Sequence changes in a minibinder against flagellin modification protein FlmC

The starting design is a 69-residue minibinder that lays its fourth strand alongside a strand of its target, flagellin modification protein FlmC from Caulobacterales. All structures and outcomes here are computed, so the rankings describe modelled interfaces that no experiment has checked.

Starting binder: MRRYPGEPVDAERQGRKIWEVYLDPDGFATVVAWEEDDDDTFSIRIPASNSEAFRRRARRLAKGTLDLV

Target: MILAVLQARMSSSRMPGAVMSPVLGEPMIWRQIERIRRARTLDKLVVATSSAASDDALAGFLLGRGVSVYRGAHFDLLDCFSTCAAAWSPSHAVRLTADCPLTDPQIIDQAVRLALETGADYASNCVNPTYPAGLEVEVMTTEAVMAAAAATHDPADREQVTPFFRRDPDRFTQAHLTRYLDLSSLRWTVDRPEDFAFVRAVFQRFHAVDPGFGLADILELLDERPDLAALASRERETPAEHDPVAVAAAA

Backbone model:
């Protein structure tokens, strides 16, 4: 009934192959799958990757571990997501991305329960973000996914998958999970080498003794380890101090 | 402590459970629900109206959401 779709590919502009890089002796994507599988509201997990040869090794690894794999469009990620969802005919698809090894199964369950209780077409913690980057969960009805895939031809929507749901409130009912204390300055995605070092340190702290660890546990670790808190800050990416000025359209 | 900007047009506290309804500038309303001292906030955006039926629907959504968390 509830399908989790983990979108993953080997290509990355910043850290090619990061999903297969080891975290405590296993590929990063495997550690994320172990965490996703702790969620109690998910009936099925499928990894959606591209049909391009560059993703053959990822698909082979996952199939060897008994993970369901869907091979879809390389450059049209909304098509890949929607056709993956259609193959299992769920009531809801949960979108997760493979640059988020610290995916929190309790937050997955909160977002799924929010979607089910409200009847929302789209429920997420992403729209006005207050969670650390890397804890994104997006829950959509299958009907909404199919409608979006048929309706939008914007290349940005095809690459980013979900902006269409956020942009048309008359078409898609939205529910939001937010935090009162805003943590969106934290970044727990893996886009840079120091992000990977951070993620490994978190898994080293918790995986053996508390593999169900979540947001509160990681925050406590950051309080104890200022060096890790420094690695987890979005402020290390800033500044885009000089975007060469885009020419103003109006004068 | 408020968890959504502006002044609510409807609000209730039931023990630690709090919910509020806000009219947004774009003809929509936001129903917001949380528990006191819990950082998690749940909201849903629905078309706004001035009717009693709208207010009852908003209260049902808020209460149902809080019962799940």
């Amino acid at each position: 009934m509830i399908l989790a779709v983990l979108q993953a590919r080997m290509s990355s502009s910043r850290m090619p192959g990061a999903v297969m890089s080891p975290v405590l002796g296993e590929p990063m994507i495997w550690r994320q799958i172990e965490r996703i599988r702790r969620a109690r509201t998910l009936d099925k997990l499928v990894v959606a990757t591209s049909s391009a040869a560059s993703d053959d090794a990822l698909a082979g690894f996952l199939l060897g571990r008994g993970v369901s794999v869907y091979r879809g469009a390389h450059f049209d990620l909304l098509d890949c997501f929607s056709t993956c969802a259609a193959a299992w005919s769920p009531s809801h698809a949960v979108r997760l991305t493979a640059d988020c090894p610290l995916t929190d199964p309790q937050i997955i369950d909160q977002a799924v329960r929010l979607a089910l209780e409200t009847g929302a077409d789209y429920a997420s913690n992403c729209v006005n973000p207050t969670y650390p980057a890397g804890l994104e969960v997006e829950v959509m009805t299958t009907e909404a996914v199919m409608a979006a895939a048929a309706a939008t031809h914007d290349p940005a929507d095809r690459e980013q998958v979900t902006p269409f749901f956020r942009r048309d409130p008359d078409r898609f009912t939205q529910a939001h999970l937010t935090r009162y204390l805003d943590l969106s300055s934290l970044r727990w995605t893996v886009d840079r080498p120091e992000d990977f070092a951070f993620v490994r340190a978190v898994f080293q702290r918790f995986h053996a003794v508390d593999p169900g660890f979540g947001l509160a546990d990681i925050l406590e670790l950051l309080d104890e380890r200022p060096d890790l808190a420094a690695l987890a800050s979005r402020e290390r990416e800033t500044p885009a101090e000089h975007d060469p000025v885009a020419v103003a359209a109006a004068a | 402590m408020r968890r959504y900007p502006g002044e609510p047009v409807d609000a209730e506290r039931q023990g630690r459970k709090i919910w509020e309804v806000y009219l947004d500038p774009d003809g929509f309303a936001t129903v917001v629900a949380w528990e006191e001292d819990d950082d998690d906030t749940f909201s849903i955006r629905i078309p706004a109206s001035n009717s009693e039926a709208f207010r009852r629907r908003a209260r049902r959504l808020a209460k149902g959401t809080l019962d799940l968390v």

Binder residues Asp39, Thr41, Ser43 and Arg45 form backbone hydrogen bonds with target Tyr180, Thr178, His176 and Gln174, respectively. Between them, the binder's Phe42 and Ile44 rest their side chains on the target. The binder's N-terminal loop, third strand and helix add contacts around this pairing. Each round is compared with the baseline, the best design so far.

Round 1. What does p.Asp39Trp do in the loop leading into the binder's fourth strand?

Prediction: The variant ranks worse, and Asp39 stays. Besides its backbone bond, the aspartate lies against target Arg179 and Leu181 and forms a salt bridge with that arginine. Tryptophan is bulky and uncharged, so losing the charge pair is a plausible cause, but the variant cannot be placed reliably on the target.

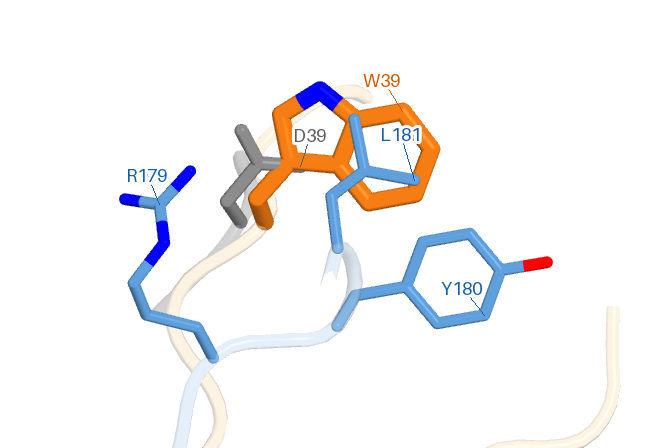
The p.Asp39Trp variant is laid onto the earlier design's pose, with the old side chain gray, the new one orange and target Arg179, Tyr180 and Leu181 blue. Here and below, any dashes link polar atoms that lie close in one sampled model; the discussion ignores those that don't recur across predictions.

Round 2. How does p.Arg3Met fare in the binder's N-terminal loop?

Prediction: It gives a poorer predicted binder and is dropped. Arg3 rests against target Tyr180, whereas the methionine variant's position is too uncertain to assign contacts. Arginine's flat, charged end often pairs well with aromatic rings, which may be what methionine fails to replace.

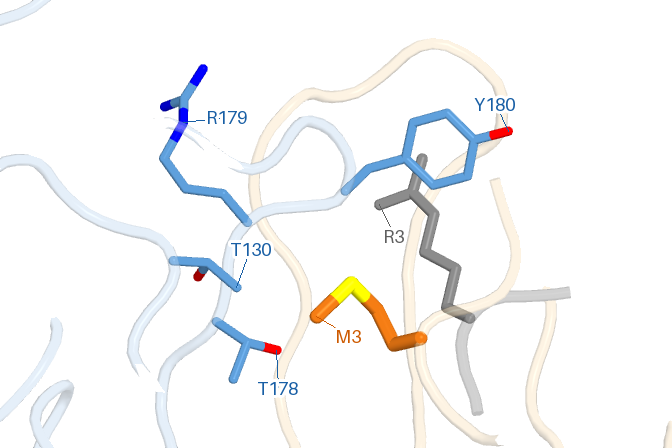
The mutation p.Arg3Met is shown with target Thr130, Thr178, Arg179 and Tyr180.

Round 3. What follows from p.Met1Glu at the tip of the same loop?

Prediction: The ranking hardly moves, and the baseline keeps Met1. Both side chains lie against target Tyr180, and glutamate also hydrogen bonds to it. At a chain end, competition from water may leave such a bond with little net value.

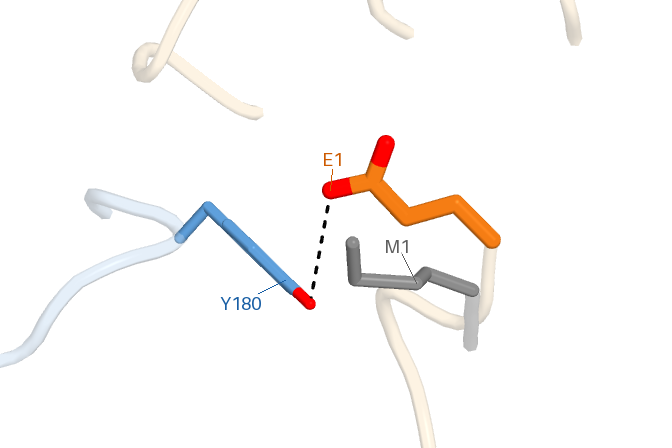
Target Tyr180 appears beside p.Met1Glu.

Round 4. How does p.Gly64Arg, in the binder's helix, compare with the baseline?

Prediction: It ranks far better and becomes the new baseline. Glycine only grazes target Glu117, while arginine reaches across to hydrogen bond with that residue's backbone. Arginine also favors a helix much more than glycine does, so a steadier helix may contribute to the gain.

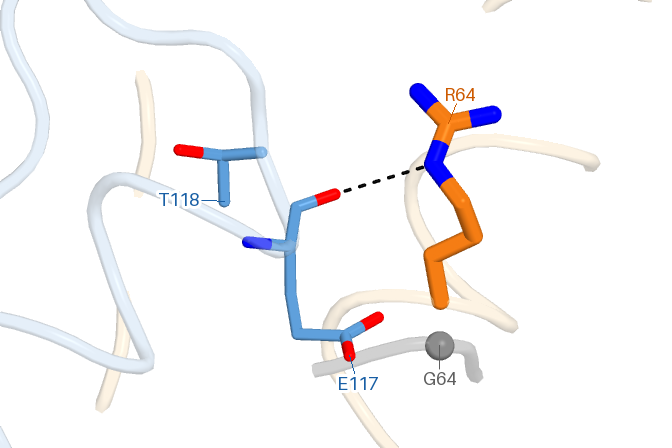
The site of p.Gly64Arg is drawn with target Glu117 and Thr118.

Round 5. What is the effect of p.Arg45Tyr in the binder's fourth strand?

Prediction: This is a far poorer predicted binder, so Arg45 remains. The arginine pairs with target Gln174 through its backbone, and with tyrosine no dependable binding arrangement emerges. Tyrosine has the same backbone atoms, so that contact does not explain the loss, though a rigid ring may be hard to accommodate here.

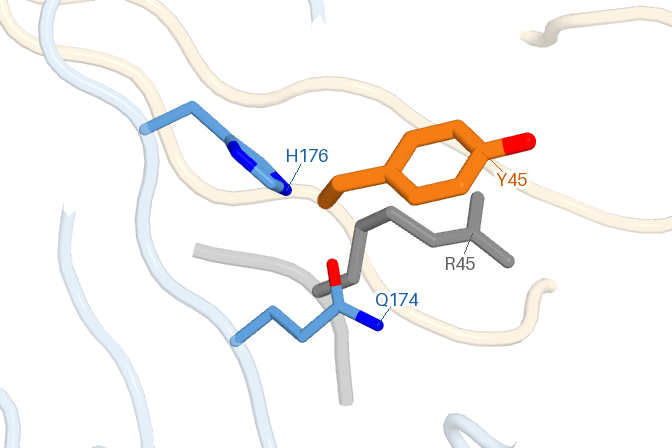
A close-up shows p.Arg45Tyr with target Gln174 and His176.

Round 6. What happens with p.Phe28Asn in the binder's third strand?

Prediction: The design ranks far worse and is set aside. Phenylalanine sits against target Pro169, whereas asparagine only brushes Pro169 and Asp170. An aromatic face is a good partner for a proline ring, and a small polar amide probably cannot supply the same packing.

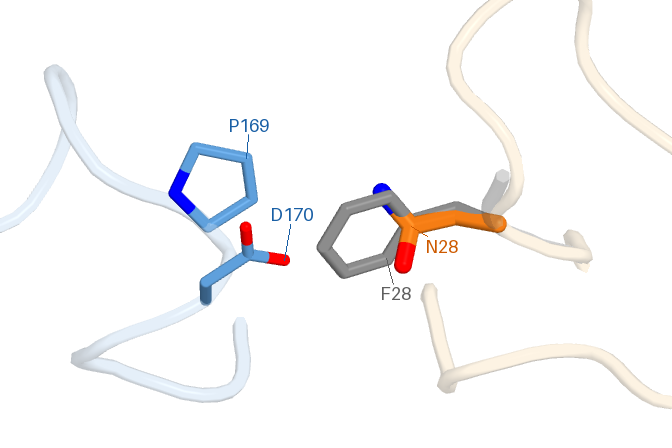
Target Pro169 and Asp170 are drawn with p.Phe28Asn.

Round 7. Where does p.Phe42Leu, in the middle of the binder's fourth strand, rank?

Prediction: It ranks far worse, leaving Phe42 in place. The ring spans Leu114 on the target's helix and Leu177 on its strand, but leucine retains only Leu177. Binder Ile44 also loses target Thr173, and binder Asp67 is no longer close to the like-charged target Glu117. Any relief of repulsion seems outweighed by the smaller side chain's failure to fill this hydrophobic site.

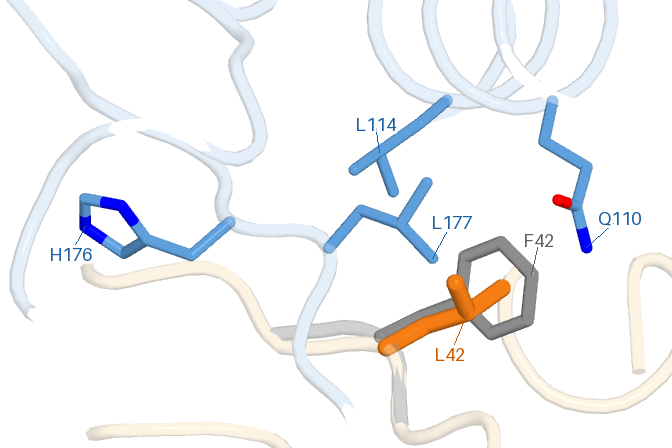
The mutation p.Phe42Leu appears with target Gln110, Leu114, His176 and Leu177.

Round 8. How does the binder's third strand respond to p.Phe28Tyr?

Prediction: The result is a far poorer predicted binder, and the baseline is unchanged. Tyrosine keeps phenylalanine's packing against target Pro169 and adds a hydrogen bond to Asp170, so the contacts do not account for the drop. One possibility is that stripping water from the hydroxyl and carboxylate costs more than their bond returns.

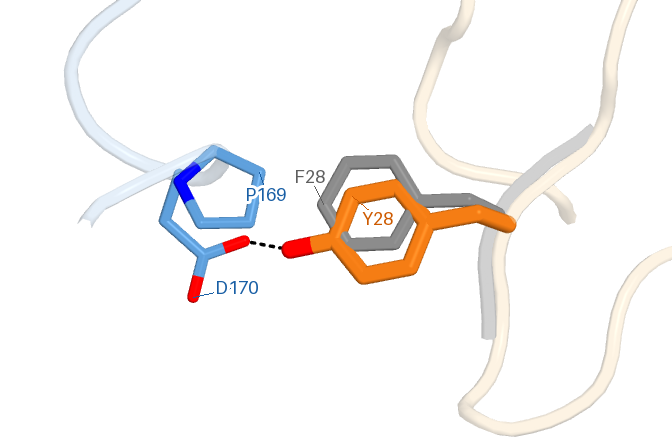
This view shows p.Phe28Tyr with target Pro169 and Asp170.

Round 9. What does p.Thr65Leu do in the binder's helix?

Prediction: It makes a far better predicted binder and joins Arg64 in the baseline. Threonine scarcely reaches target Thr118, while leucine settles against it. The longer nonpolar side chain probably closes a gap between the binder and target helices, and leucine is also the better helix former.

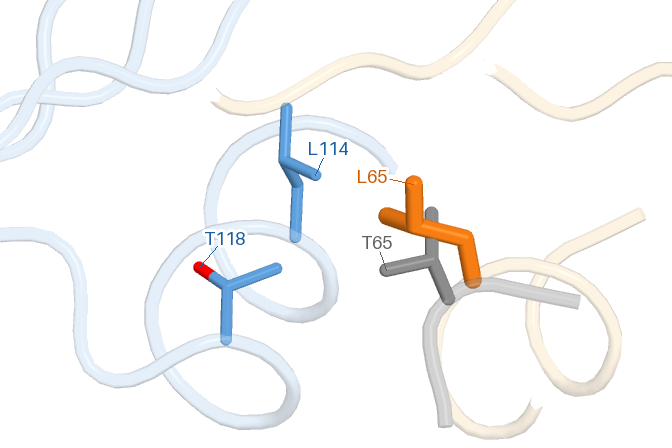
Target Leu114 and Thr118 are shown alongside p.Thr65Leu.

Round 10. How does p.Arg45Thr fare in the binder's fourth strand?

Prediction: It ranks about level with the baseline and is not adopted. The backbone bond to target Gln174 survives, although binder Phe28 loses a contact it makes with target Asp170 in the current baseline. Arginine's length and charge appear dispensable when the replacement is a small residue suited to strands.

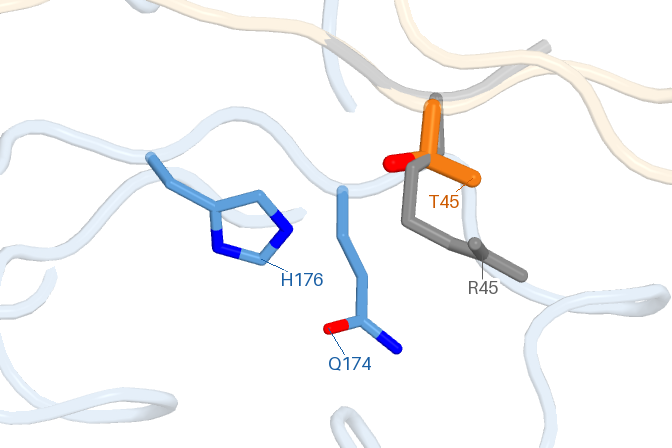
The site of p.Arg45Thr is shown with target Gln174 and His176.

Round 11. What comes of p.Leu68Tyr near the end of the binder's helix?

Prediction: The variant ranks far worse, so Leu68 is kept. Leucine nestles against target Arg113, Leu114 and Glu117. Tyrosine keeps Arg113 but trades the others for packing against Gln110 and a hydrogen bond to its backbone, while binder Asp67 again ends up away from target Glu117. The new bond seems a poor exchange for leucine's fit along the target helix.

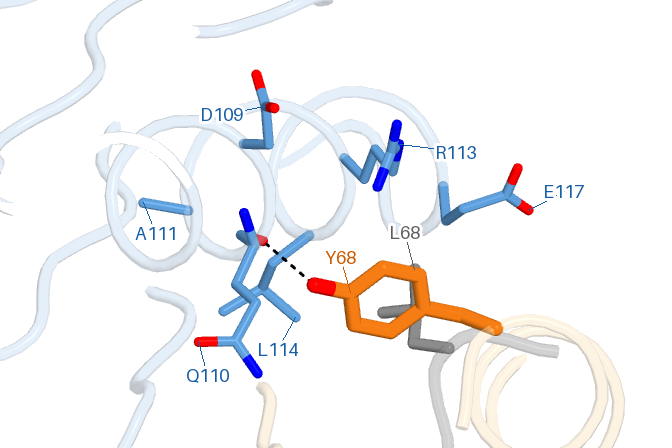
Target Asp109, Gln110, Ala111, Arg113, Leu114 and Glu117 are drawn with p.Leu68Tyr.

Round 12. What is the effect of p.Leu65Val in the binder's helix?

Prediction: Valine yields a far poorer predicted binder, and Leu65 stays. Leucine's packing against target Thr118 dwindles to a glancing touch, and binder Leu61 loses its own contact with Thr118. Valine is short and branched near the backbone, like the original threonine, which suggests that this position needs reach and helical preference as well as nonpolar character.

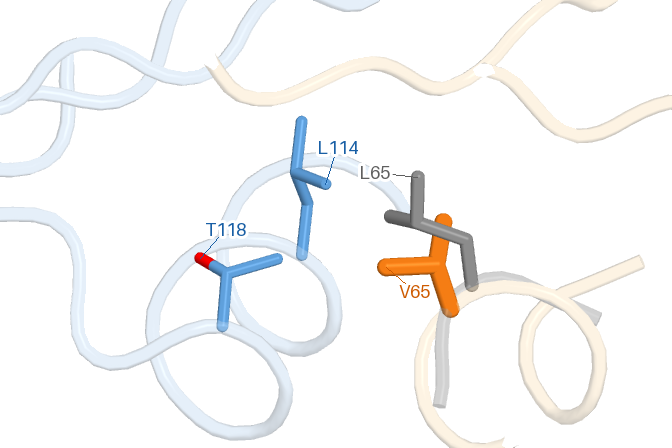
A close-up shows p.Leu65Val with target Leu114 and Thr118.

Round 13. How does p.Leu61Met, a turn earlier in that helix, compare?

Prediction: The two designs rank about equally, and the baseline retains Leu61. Methionine lies against target Thr118 just as leucine does. Either of these nonpolar, helix-friendly residues appears able to cover the spot.

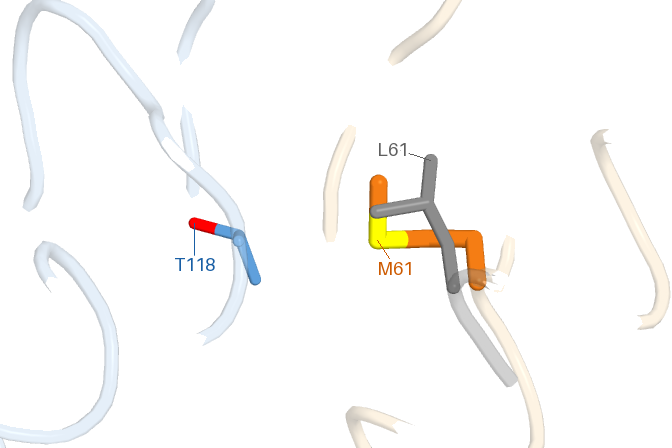
The mutation p.Leu61Met is drawn with target Thr118.

Round 14. What happens with p.Ile44Leu in the binder's fourth strand?

Prediction: It ranks worse and is not carried forward. Isoleucine contacts target Thr118, Thr173 and Ala175. Leucine gives up Thr173, and binder Leu61 also comes away from Thr118. As the two residues are isomers, shape is the likely cause, with isoleucine's branching better suited to both the strand and this surface.

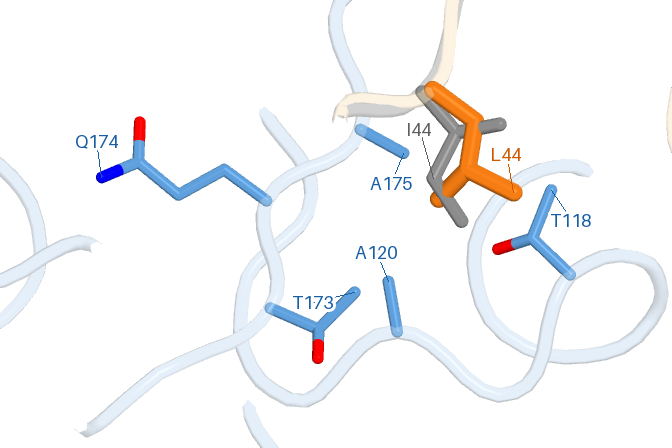
Target Thr118, Ala120, Thr173, Gln174 and Ala175 appear with p.Ile44Leu.

Round 15. Where does p.Arg45Gln, next along that strand, rank?

Prediction: Its rank is essentially unchanged from the baseline, which keeps Arg45. Glutamine preserves the backbone bond to target Gln174. With arginine, threonine and glutamine all accepted and tyrosine not, the position seems to suit various polar side chains but not a bulky ring.

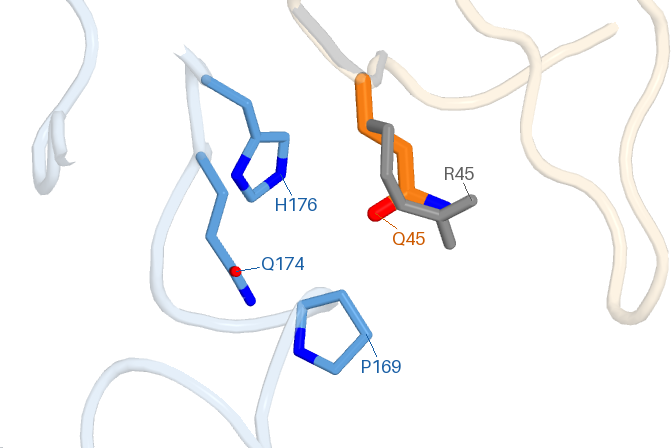
This view shows p.Arg45Gln with target Pro169, Gln174 and His176.

Round 16. What follows from p.Arg2Lys in the binder's N-terminal loop?

Prediction: The variant is a comparable predicted binder, and Arg2 remains. Either residue makes only marginal contact with target Tyr180. Exchanging one positive side chain for another at the edge of the interface probably changes little.

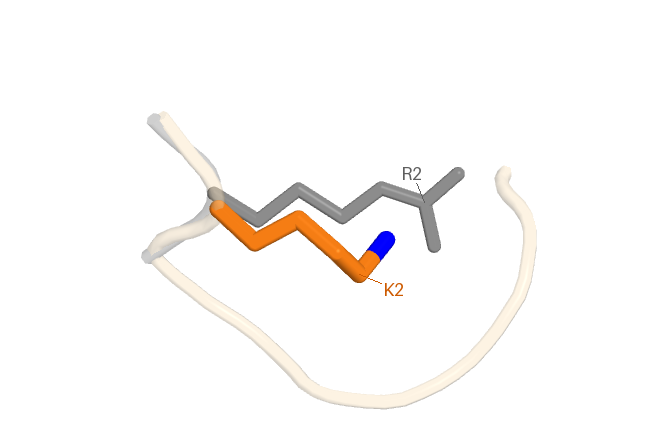
The mutation p.Arg2Lys is shown with no target residue near enough to be drawn.

The best design overall is p.Gly64Arg/p.Thr65Leu, which ranks far better than the start and has a confidently predicted interface.

Final binder: MRRYPGEPVDAERQGRKIWEVYLDPDGFATVVAWEEDDDDTFSIRIPASNSEAFRRRARRLAKRLLDLV

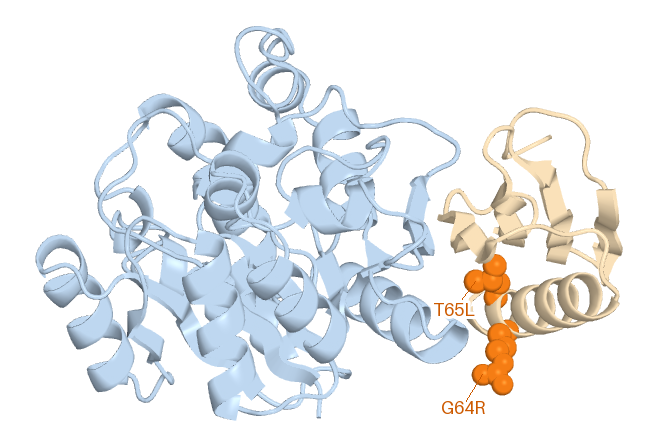
The whole final complex shows the target in pale blue and the binder in pale orange, with the side chains changed by p.Gly64Arg/p.Thr65Leu as orange spheres.

The predictions favor a binder that pairs its backbone with the target from Gln174 to Tyr180 and supports that pairing with closely fitted side chains. Binder Phe42 should span target Leu114 and Leu177, Ile44 should meet Thr118, Thr173 and Ala175, and Phe28 should offer Pro169 a plain aromatic ring. In the binder's loops, the favored residues are Asp39 opposite target Arg179 and Arg3 against target Tyr180.

On the binder's helix, the models prefer leucine at 65 to reach target Thr118, leucine at 68, and either leucine or methionine at 61. Arginine is strongly preferred to glycine at 64, perhaps partly for helix stability, since its hydrogen bond is not among the final model's contacts. Binder positions 1, 2 and 45 allow some variation.

The changes to avoid are shorter side chains at binder positions 28, 42 and 65, tyrosine at 28, 45 or 68, tryptophan at 39, methionine at 3 and leucine at 44. In these predictions, an added hydrogen bond is no guarantee of a better rank, especially when it comes at the expense of nonpolar packing.